A helical surface that mixes exposed hydrophobic side chains with lysines and glutamates poses a double problem: a binder has to cover the nonpolar patches while accommodating the charges beside them. The target here, the small subunit of exodeoxyribonuclease VII from Helicobacter, offered such a surface to a 91-residue helical minibinder.

Target sequence: MEVVEEISFEKRIDKIKDILNKLNAQNLNLKEGLNLYKEGMTELKDAQKMLEDAQIQYQELQLHNFQDKE

Starting binder: GEEEEEEETQAKALKLLTKVLKTGIKHIEKSLKKLRKNPTLKAIRKLRRILKVIIRVASTALAAIESGSEEALEEVEELAEEFEEELEEIQ

This is the structural model for those sequences.
Amino acid sequence: MEVVEEISFEKRIDKIKDILNKLNAQNLNLKEGLNLYKEGMTELKDAQKMLEDAQIQYQELQLHNFQDKE
Amino acid sequence: GEEEEEEETQAKALKLLTKVLKTGIKHIEKSLKKLRKNPTLKAIRKLRRILKVIIRVASTALAAIESGSEEALEEVEELAEEFEEELEEIQ
């Protein structure tokens, strides 16, 4: 499993889409499906954290931009 | 009315979980396209809210399936129907 260290938000979403494809496979048992689903939830939570960081950066930029325009 | 009720219930559960993720990804991509075109704080907040709803519903669905409770599974079905409306309101 070579998930690259440079995981971006979009790459995490792409991984969830790959997980969805595996969940649609025929003959998938519940245990395999739950493990795939938990992987998808981990990617969602990581993506959420990336957005929290981005929101903080944008709030800081809005504060700086507001000060400059005064 | 088959004797394989547990396997049929497990297949239903997997389909519900898959539907939750599939619906969630569709809305994430819609919101992400808007964010890329116009990277504003408002667009980030909308995408964050969409993810928050998806994670809440996904976590509830997982817990319900792992509990084995029929009442919890009914809750997941109701959540899955309300889920898409909630996401559309955020957009």
């Amino acid at each position: 499993m070579e998930v690259v260290e440079e995981i971006s938000f979009e790459k995490r979403i792409d991984k969830i889409k790959d997980i969805l494809n595996k969940l649609n496979a025929q003959n998938l048992n519940l245990k395999e499906g739950l493990n795939l689903y938990k992987e998808g939830m981990t990617e969602l939570k990581d993506a959420q954290k990336m957005l929290e960081d981005a929101q903080i950066q944008y709030q800081e930029l809005q504060l700086h931009n507001f000060q400059d325009k005064e | 009315g088959e004797e394989e009720e547990e396997e049929e219930t497990q297949a239903k559960a997997l389909k519900l979980l898959t539907k939750v993720l599939k619906t969630g990804i569709k809305h994430i991509e819609k919101s992400l396209k808007k964010l890329r075109k116009n990277p504003t704080l408002k667009a980030i907040r909308k995408l964050r809210r969409i993810l928050k709803v998806i994670i809440r519903v996904a976590s509830t669905a997982l817990a319900a399936i792992e509990s084995g409770s029929e009442e919890a599974l009914e809750e997941v079905e109701e959540l899955a129907e309300e889920f898409e409306e909630e996401l559309e309101e955020i957009q």

The structures and the effect of every sequence change were computed rather than measured. In the starting model, the binder's first helix ran from target Leu30 past Leu20 to Phe9, and its second ran from target Tyr58 past Leu44 to Leu34. All substitutions were made in the binder, and each variant was built on and compared with the reference, the best design up to that point, initially the starting binder.

The first variant changed leucine 41 to aspartate and serine 59 to isoleucine, and predicted affinity fell sharply. Binder Leu41 had rested against target Tyr58 and Gln59, whereas Ser59 had only grazed target Tyr37 and Met41. The variant could not be placed reliably on the target. A carboxylate would be a poor replacement for leucine against an aromatic ring, but the bulkier residue at 59 may also have interfered.

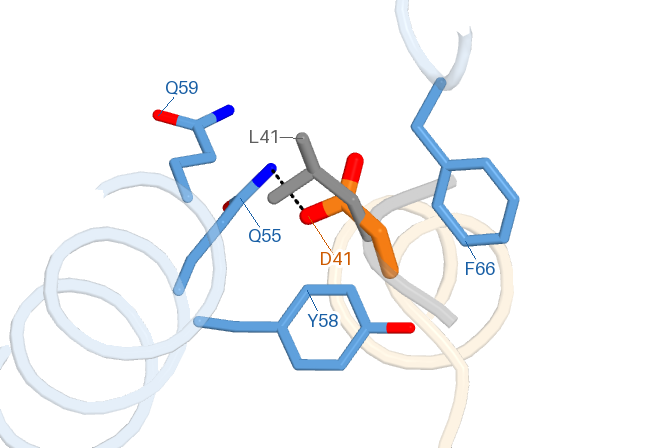
Leucine 41 to aspartate near target Gln55, Tyr58 and Gln59, with the old side chain in gray, the new one in orange and target residues in blue. Throughout, dashed lines are the polar contacts of just the one model drawn; some don't hold up in repeat predictions, and the text doesn't count them.

With leucine 21 to phenylalanine and leucine 47 to threonine, predicted affinity was lower. The binder's new ring kept target Leu20 and Tyr37 and also reached Gly40 and Leu44. Binder Thr47, however, held only target Leu51, giving up Phe9. The shorter, more polar side chain may have cost more than the ring added, or the ring itself may have fitted awkwardly.

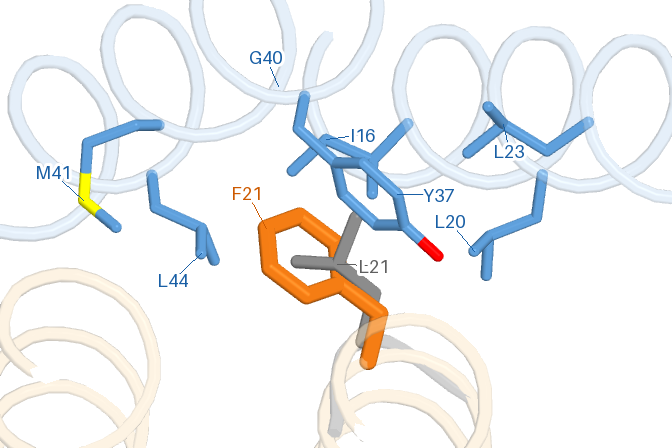
Leucine 21 to phenylalanine, with target Leu20, Tyr37, Gly40 and Leu44.

Changing leucine 17 to histidine and valine 20 to leucine left predicted affinity about level. Binder His17 lay against target Tyr37 as the leucine had, suggesting that a flat polar ring could serve there too. Binder position 20 went from brushing that tyrosine to having no lasting contact. Neither substitution was kept.

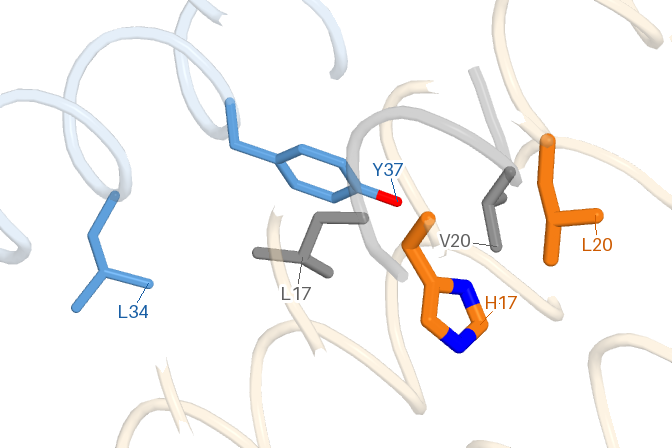
Leucine 17 to histidine and valine 20 to leucine, with target Leu34 and Tyr37.

Isoleucine 25 to valine, paired with leucine 51 to valine, made little difference to predicted affinity. Binder Val25 lost target Ile13 but retained Ile16, Lys17 and Leu20, while binder Val51 lost target Phe9 and Ala47 but retained Gln48 and Leu51. Smaller hydrophobic side chains apparently covered enough of both patches, and the reference stayed as it was.

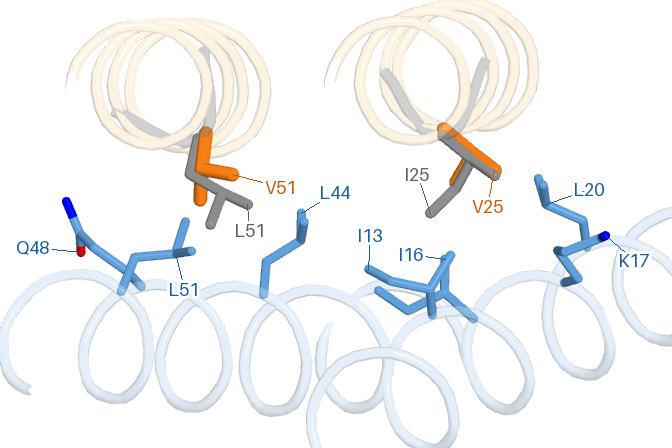
Isoleucine 25 to valine and leucine 51 to valine, with target Ile13, Ile16, Leu20, Gln48 and Leu51.

When lysine 52 went to glutamine and leucine 62 to arginine, predicted affinity fell. Binder position 52 only skimmed target Gln48 in either form. Binder Arg62 still lay on target Tyr37, Lys38 and Met41, but it brought a positive charge close to that lysine, whose salt bridge with binder Glu66 disappeared. Charge repulsion was the likeliest explanation.

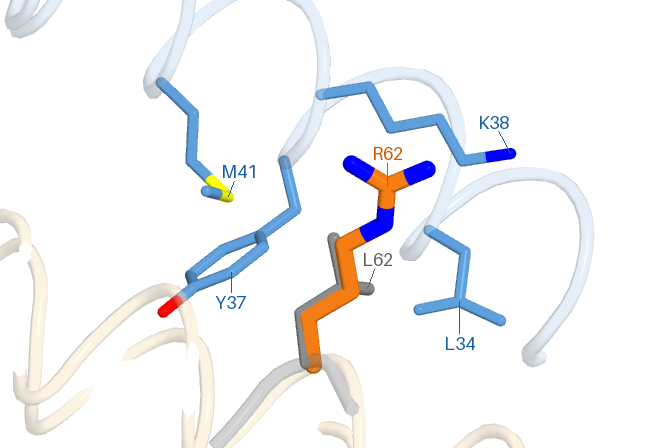
Leucine 62 to arginine, with target Tyr37, Lys38 and Met41.

A variant with glutamate 29 to arginine and leucine 62 to methionine had essentially unchanged predicted affinity and was set aside. Binder Met62, uncharged and flexible, preserved the leucine's contacts with target Tyr37, Lys38 and Met41. Binder Arg29 exchanged a salt bridge with target Lys17 for one with Asp14, which may have offset its proximity to the lysine's like charge.

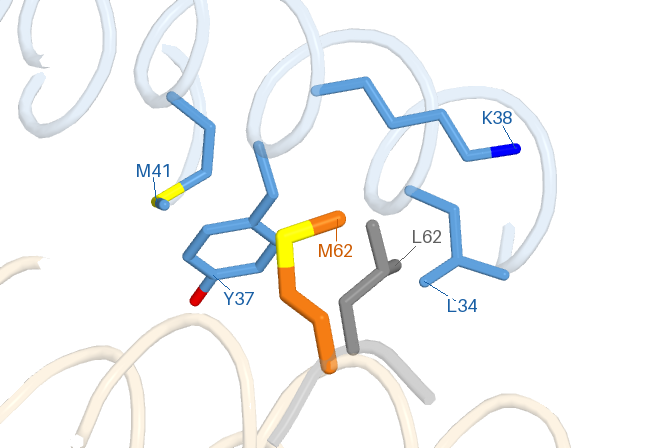
Leucine 62 to methionine, with target Tyr37, Lys38 and Met41.

Arginine 36 to glutamate together with isoleucine 55 to leucine sent predicted affinity far lower. Binder Arg36 had paired with target Glu10, and binder Ile55 had fitted against target Leu44, Lys45 and Gln48. No dependable arrangement of the complex emerged. Placing an acid opposite another acid was a plausible cause, although the altered branching at 55 could have contributed.

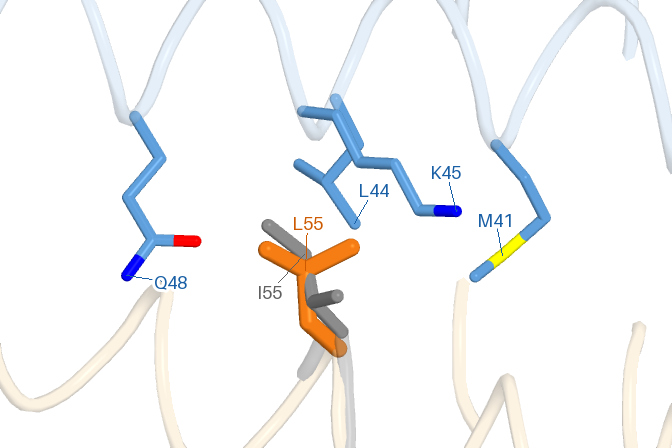
Isoleucine 55 to leucine, with target Leu44, Lys45 and Gln48.

After valine 20 to isoleucine and leucine 51 to valine, predicted affinity rose, and this variant became the reference. Binder Ile20 remained at the fringe of target Tyr37, and binder Val51 again kept only target Gln48 and Leu51. Elsewhere, binder Thr18 met target Leu23 and binder Arg45 met target Gln55, which lost its hydrogen bond to binder Arg48. Val51 had brought no gain alongside Val25, so the pairing seemed to matter, though the direct contacts did not show why.

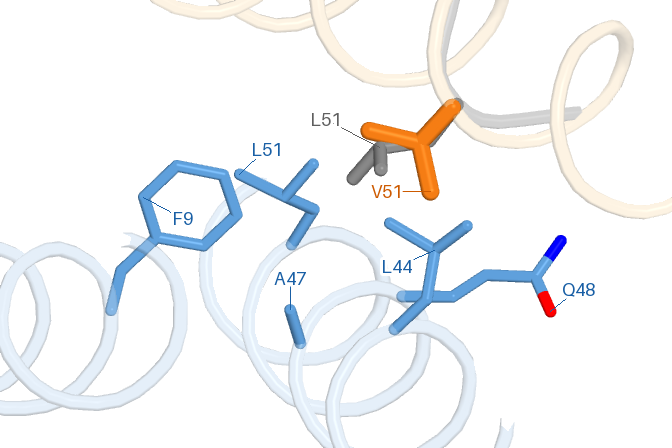
Leucine 51 to valine, with target Phe9, Ala47, Gln48 and Leu51.

The next variant combined glutamine 10 to histidine, arginine 48 to histidine and glutamate 66 to arginine, and its predicted affinity was lower. Binder His10 stayed on target Leu30, and binder His48 kept target Leu51 and Glu52 while adding a hydrogen bond to Gln55. The clearest loss was at binder position 66, where charge reversal removed the salt bridge with target Lys38. Binder Leu62 also slipped off that lysine.

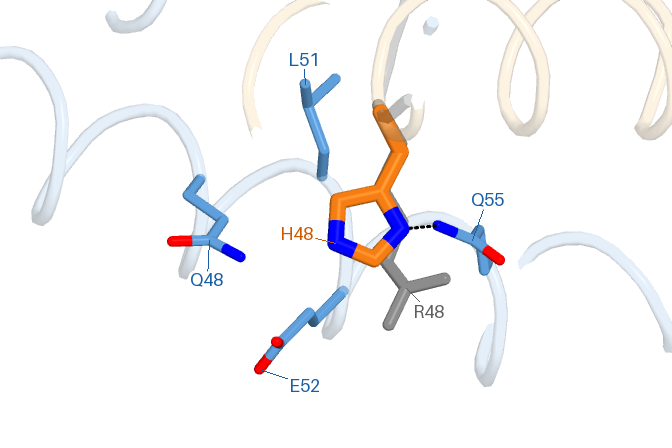
Arginine 48 to histidine, with target Leu51, Glu52 and Gln55.

Predicted affinity fell with arginine 48 to isoleucine, isoleucine 55 to aspartate and alanine 61 to phenylalanine. Binder Ile48 traded target Glu52 for Gln55, and binder Phe61 found no stable partner. Binder Asp55 formed a salt bridge with target Lys45 and touched Met41, but abandoned Leu44 and Gln48. The new ion pair may have been poor compensation for that lost packing.

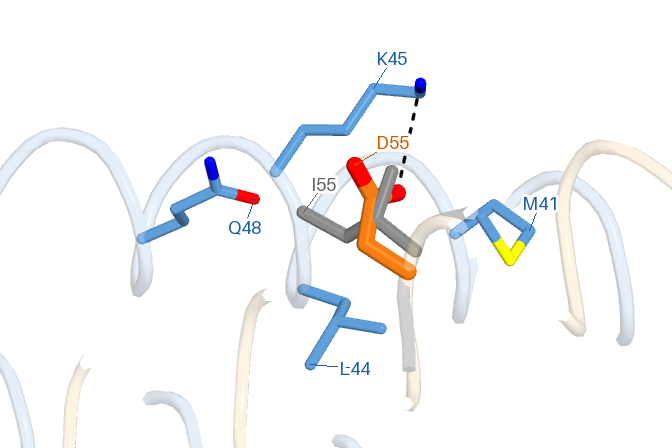
Isoleucine 55 to aspartate, with target Met41, Leu44, Lys45 and Gln48.

Arginine 36 to tyrosine, leucine 47 to phenylalanine and isoleucine 55 to tyrosine together lowered predicted affinity. Binder Arg36 had bridged target Glu6 and Glu10 in the reference, whereas the neutral tyrosine only hydrogen-bonded to Glu10. Binder Phe47 kept target Phe9 and Leu51, and binder Tyr55 exchanged target Gln48 for Met41. Weaker charge pairing or the added aromatic bulk could have been responsible.

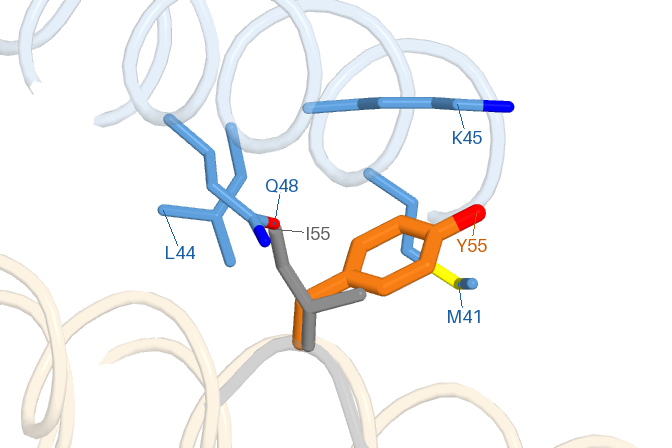
Isoleucine 55 to tyrosine, with target Met41, Leu44, Lys45 and Gln48.

For leucine 47 to valine with leucine 62 to alanine, predicted affinity was lower. Binder Val47 failed to reach target Phe9, just as threonine had. Binder Ala62 retained target Tyr37 but lost Lys38 and Met41. Both positions seemed to need a longer side chain, although their contributions could not be separated.

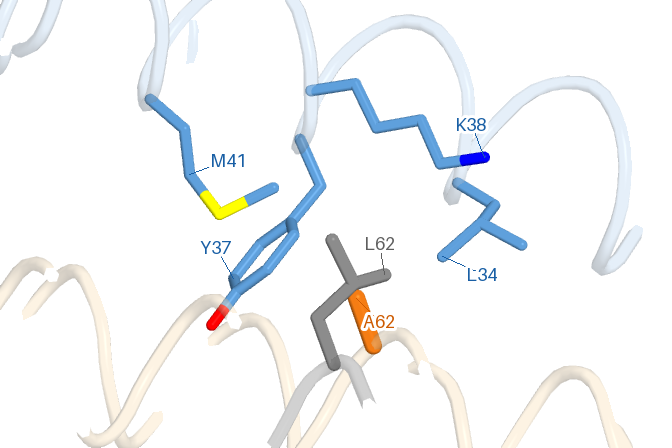
Leucine 62 to alanine, with target Tyr37, Lys38 and Met41.

Glutamine 10 to glutamate and isoleucine 44 to leucine gave a higher predicted affinity, and both entered the reference. Binder Glu10 lay on target Leu30 as the glutamine had. Binder Leu44 kept target Gln55 and moved from Tyr58 to Ala54, while binder Arg48 took over from Arg45 against Gln55. Leucine's more distant branch point may have seated the second helix better, though a contribution from the new charge could not be excluded.

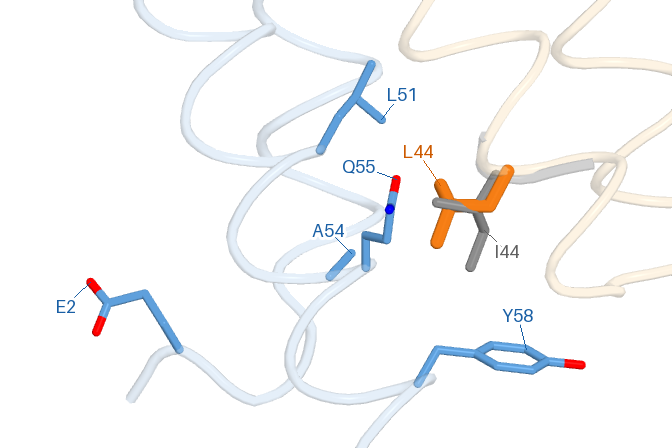
Isoleucine 44 to leucine, with target Ala54, Gln55 and Tyr58.

With isoleucine 55 to leucine and alanine 58 to valine, predicted affinity went down. Binder Leu55 held target Leu44 and Lys45 but lost Gln48. Binder Val58 kept target Met41 and pressed on Tyr37, whose hydrogen bond shifted from the binder backbone at 58 to that at 17 and 18. The larger residue may have crowded the tyrosine, although Leu55 had also featured in an earlier decline.

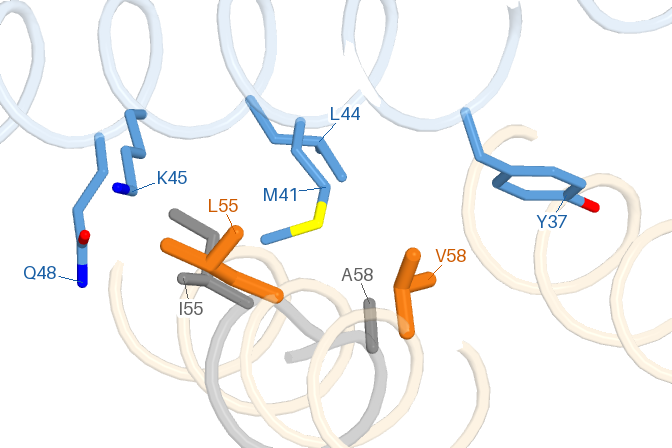
Isoleucine 55 to leucine and alanine 58 to valine, with target Tyr37, Met41, Leu44, Lys45 and Gln48.

Combining lysine 22 to glutamate, isoleucine 25 to valine and arginine 48 to lysine raised predicted affinity, and all three were carried forward. Binder Glu22 stayed on target Leu20 and added a hydrogen bond to Asn24, while binder Val25 again gave up only target Ile13. Binder Lys48 preserved the arginine's packing and its salt bridge with target Glu52, and added a hydrogen bond to Gln55. The new polar contacts offered a reasonable explanation, with neither tested alone.

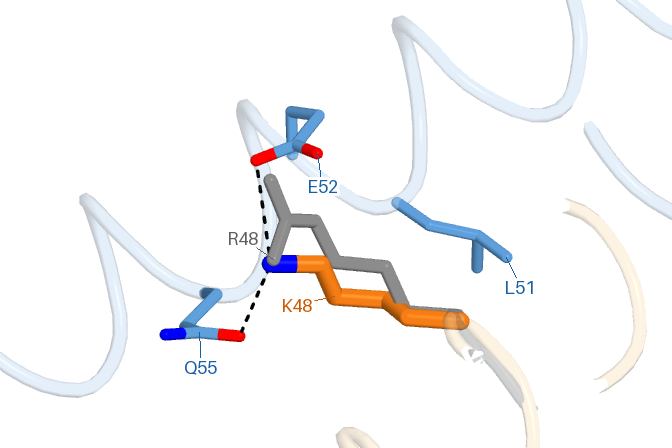
Arginine 48 to lysine, with target Leu51, Glu52 and Gln55.

Predicted affinity held steady after alanine 11 to lysine, arginine 36 to lysine and isoleucine 65 to valine, so the reference was retained. Binder Lys11 just reached target Asn27, and binder position 65 stayed marginal near target Leu30. Binder Lys36 lost target Glu6 but kept the salt bridge with Glu10, which was apparently sufficient.

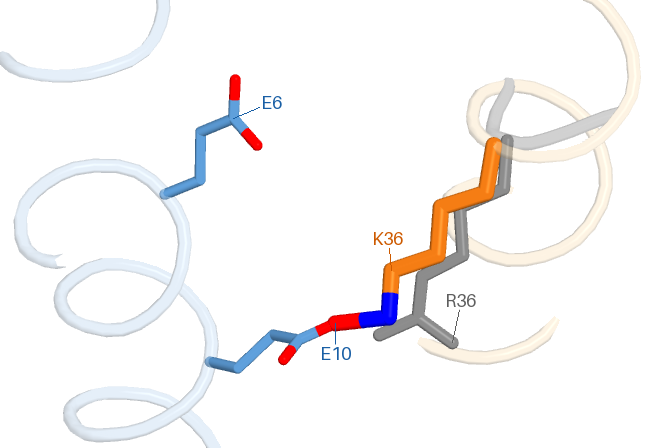
Arginine 36 to lysine, with target Glu6 and Glu10.

Arginine 36 to lysine, this time with asparagine 38 to arginine and threonine 40 to serine, produced no clear change in predicted affinity and was not adopted. Binder Lys36 again paired with target Glu10 alone. The other two sat in a binder loop, where position 38 made no persistent contact and position 40 only brushed target Tyr58, before and after.

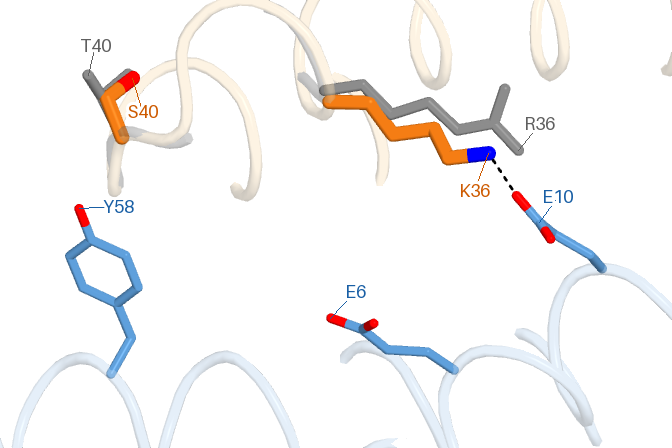
Arginine 36 to lysine and threonine 40 to serine, with target Glu6, Glu10 and Tyr58.

When arginine 36 to lysine came with glutamate 84 to glutamine and glutamate 88 to proline, predicted affinity fell. Binder Lys36 kept its bridge to target Glu10, and binder Leu41 lost target Gln55. Positions 84 and 88, in the binder's third helix, had no lasting target contacts in either form. Since Lys36 had twice been tolerated, suspicion fell on that helix, which proline could have disrupted.

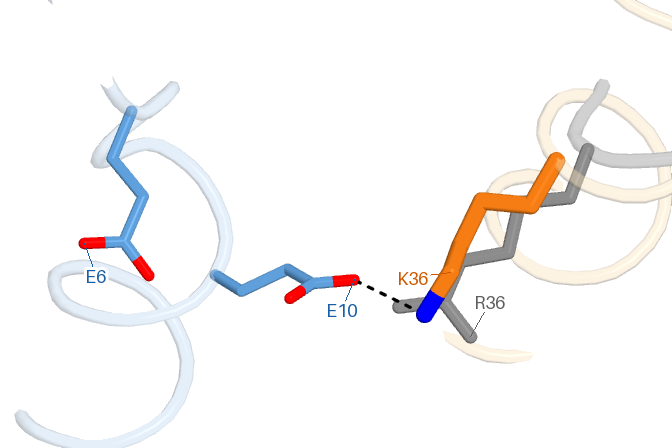
Arginine 36 to lysine, with target Glu6 and Glu10.

The best design overall was the reference that acquired Glu22, Val25 and Lys48, on top of Ile20, Val51, Glu10 and Leu44. Its interface was modelled with confidence, and its predicted affinity was far higher than that of the starting binder.

Final binder: GEEEEEEETEAKALKLLTKILETGVKHIEKSLKKLRKNPTLKALRKLKRIVKVIIRVASTALAAIESGSEEALEEVEELAEEFEEELEEIQ

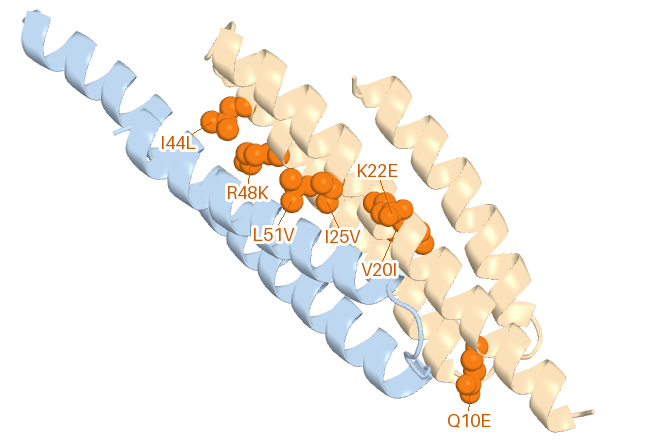
The final complex, with the target in pale blue, the binder in pale orange and side chains that differ from the start as orange spheres.

The predictions favored a core of medium-sized aliphatic side chains, though every position was judged in company with other substitutions. On the binder's first helix, Leu14, Leu17, Leu21, Val25, Ile28 and Leu32 covered the target from Leu30 through Tyr37 and Leu20 to Phe9. On the second, the preferred residues were leucine at 41 and 44 near target Tyr58 and Ala54, leucine at 47 to reach target Phe9, and isoleucine at 55 against target Leu44. Valine sufficed at binder position 51, alanine suited 58 beside target Tyr37, and 62 accepted leucine or methionine.

Around that core, the predictions favored complementary polar groups: arginine or lysine at binder position 36 for target Glu10, lysine at 48 for target Glu52 and Gln55, glutamate at 66 for target Lys38, and glutamate at 22 for target Asn24. Predicted affinity was lower in variants that reversed the charge at binder position 36 or 66, put aspartate at 41 or arginine at 62, shortened 47 or 62, enlarged 58, replaced Ile55 or introduced proline into the third helix, making these the changes to avoid.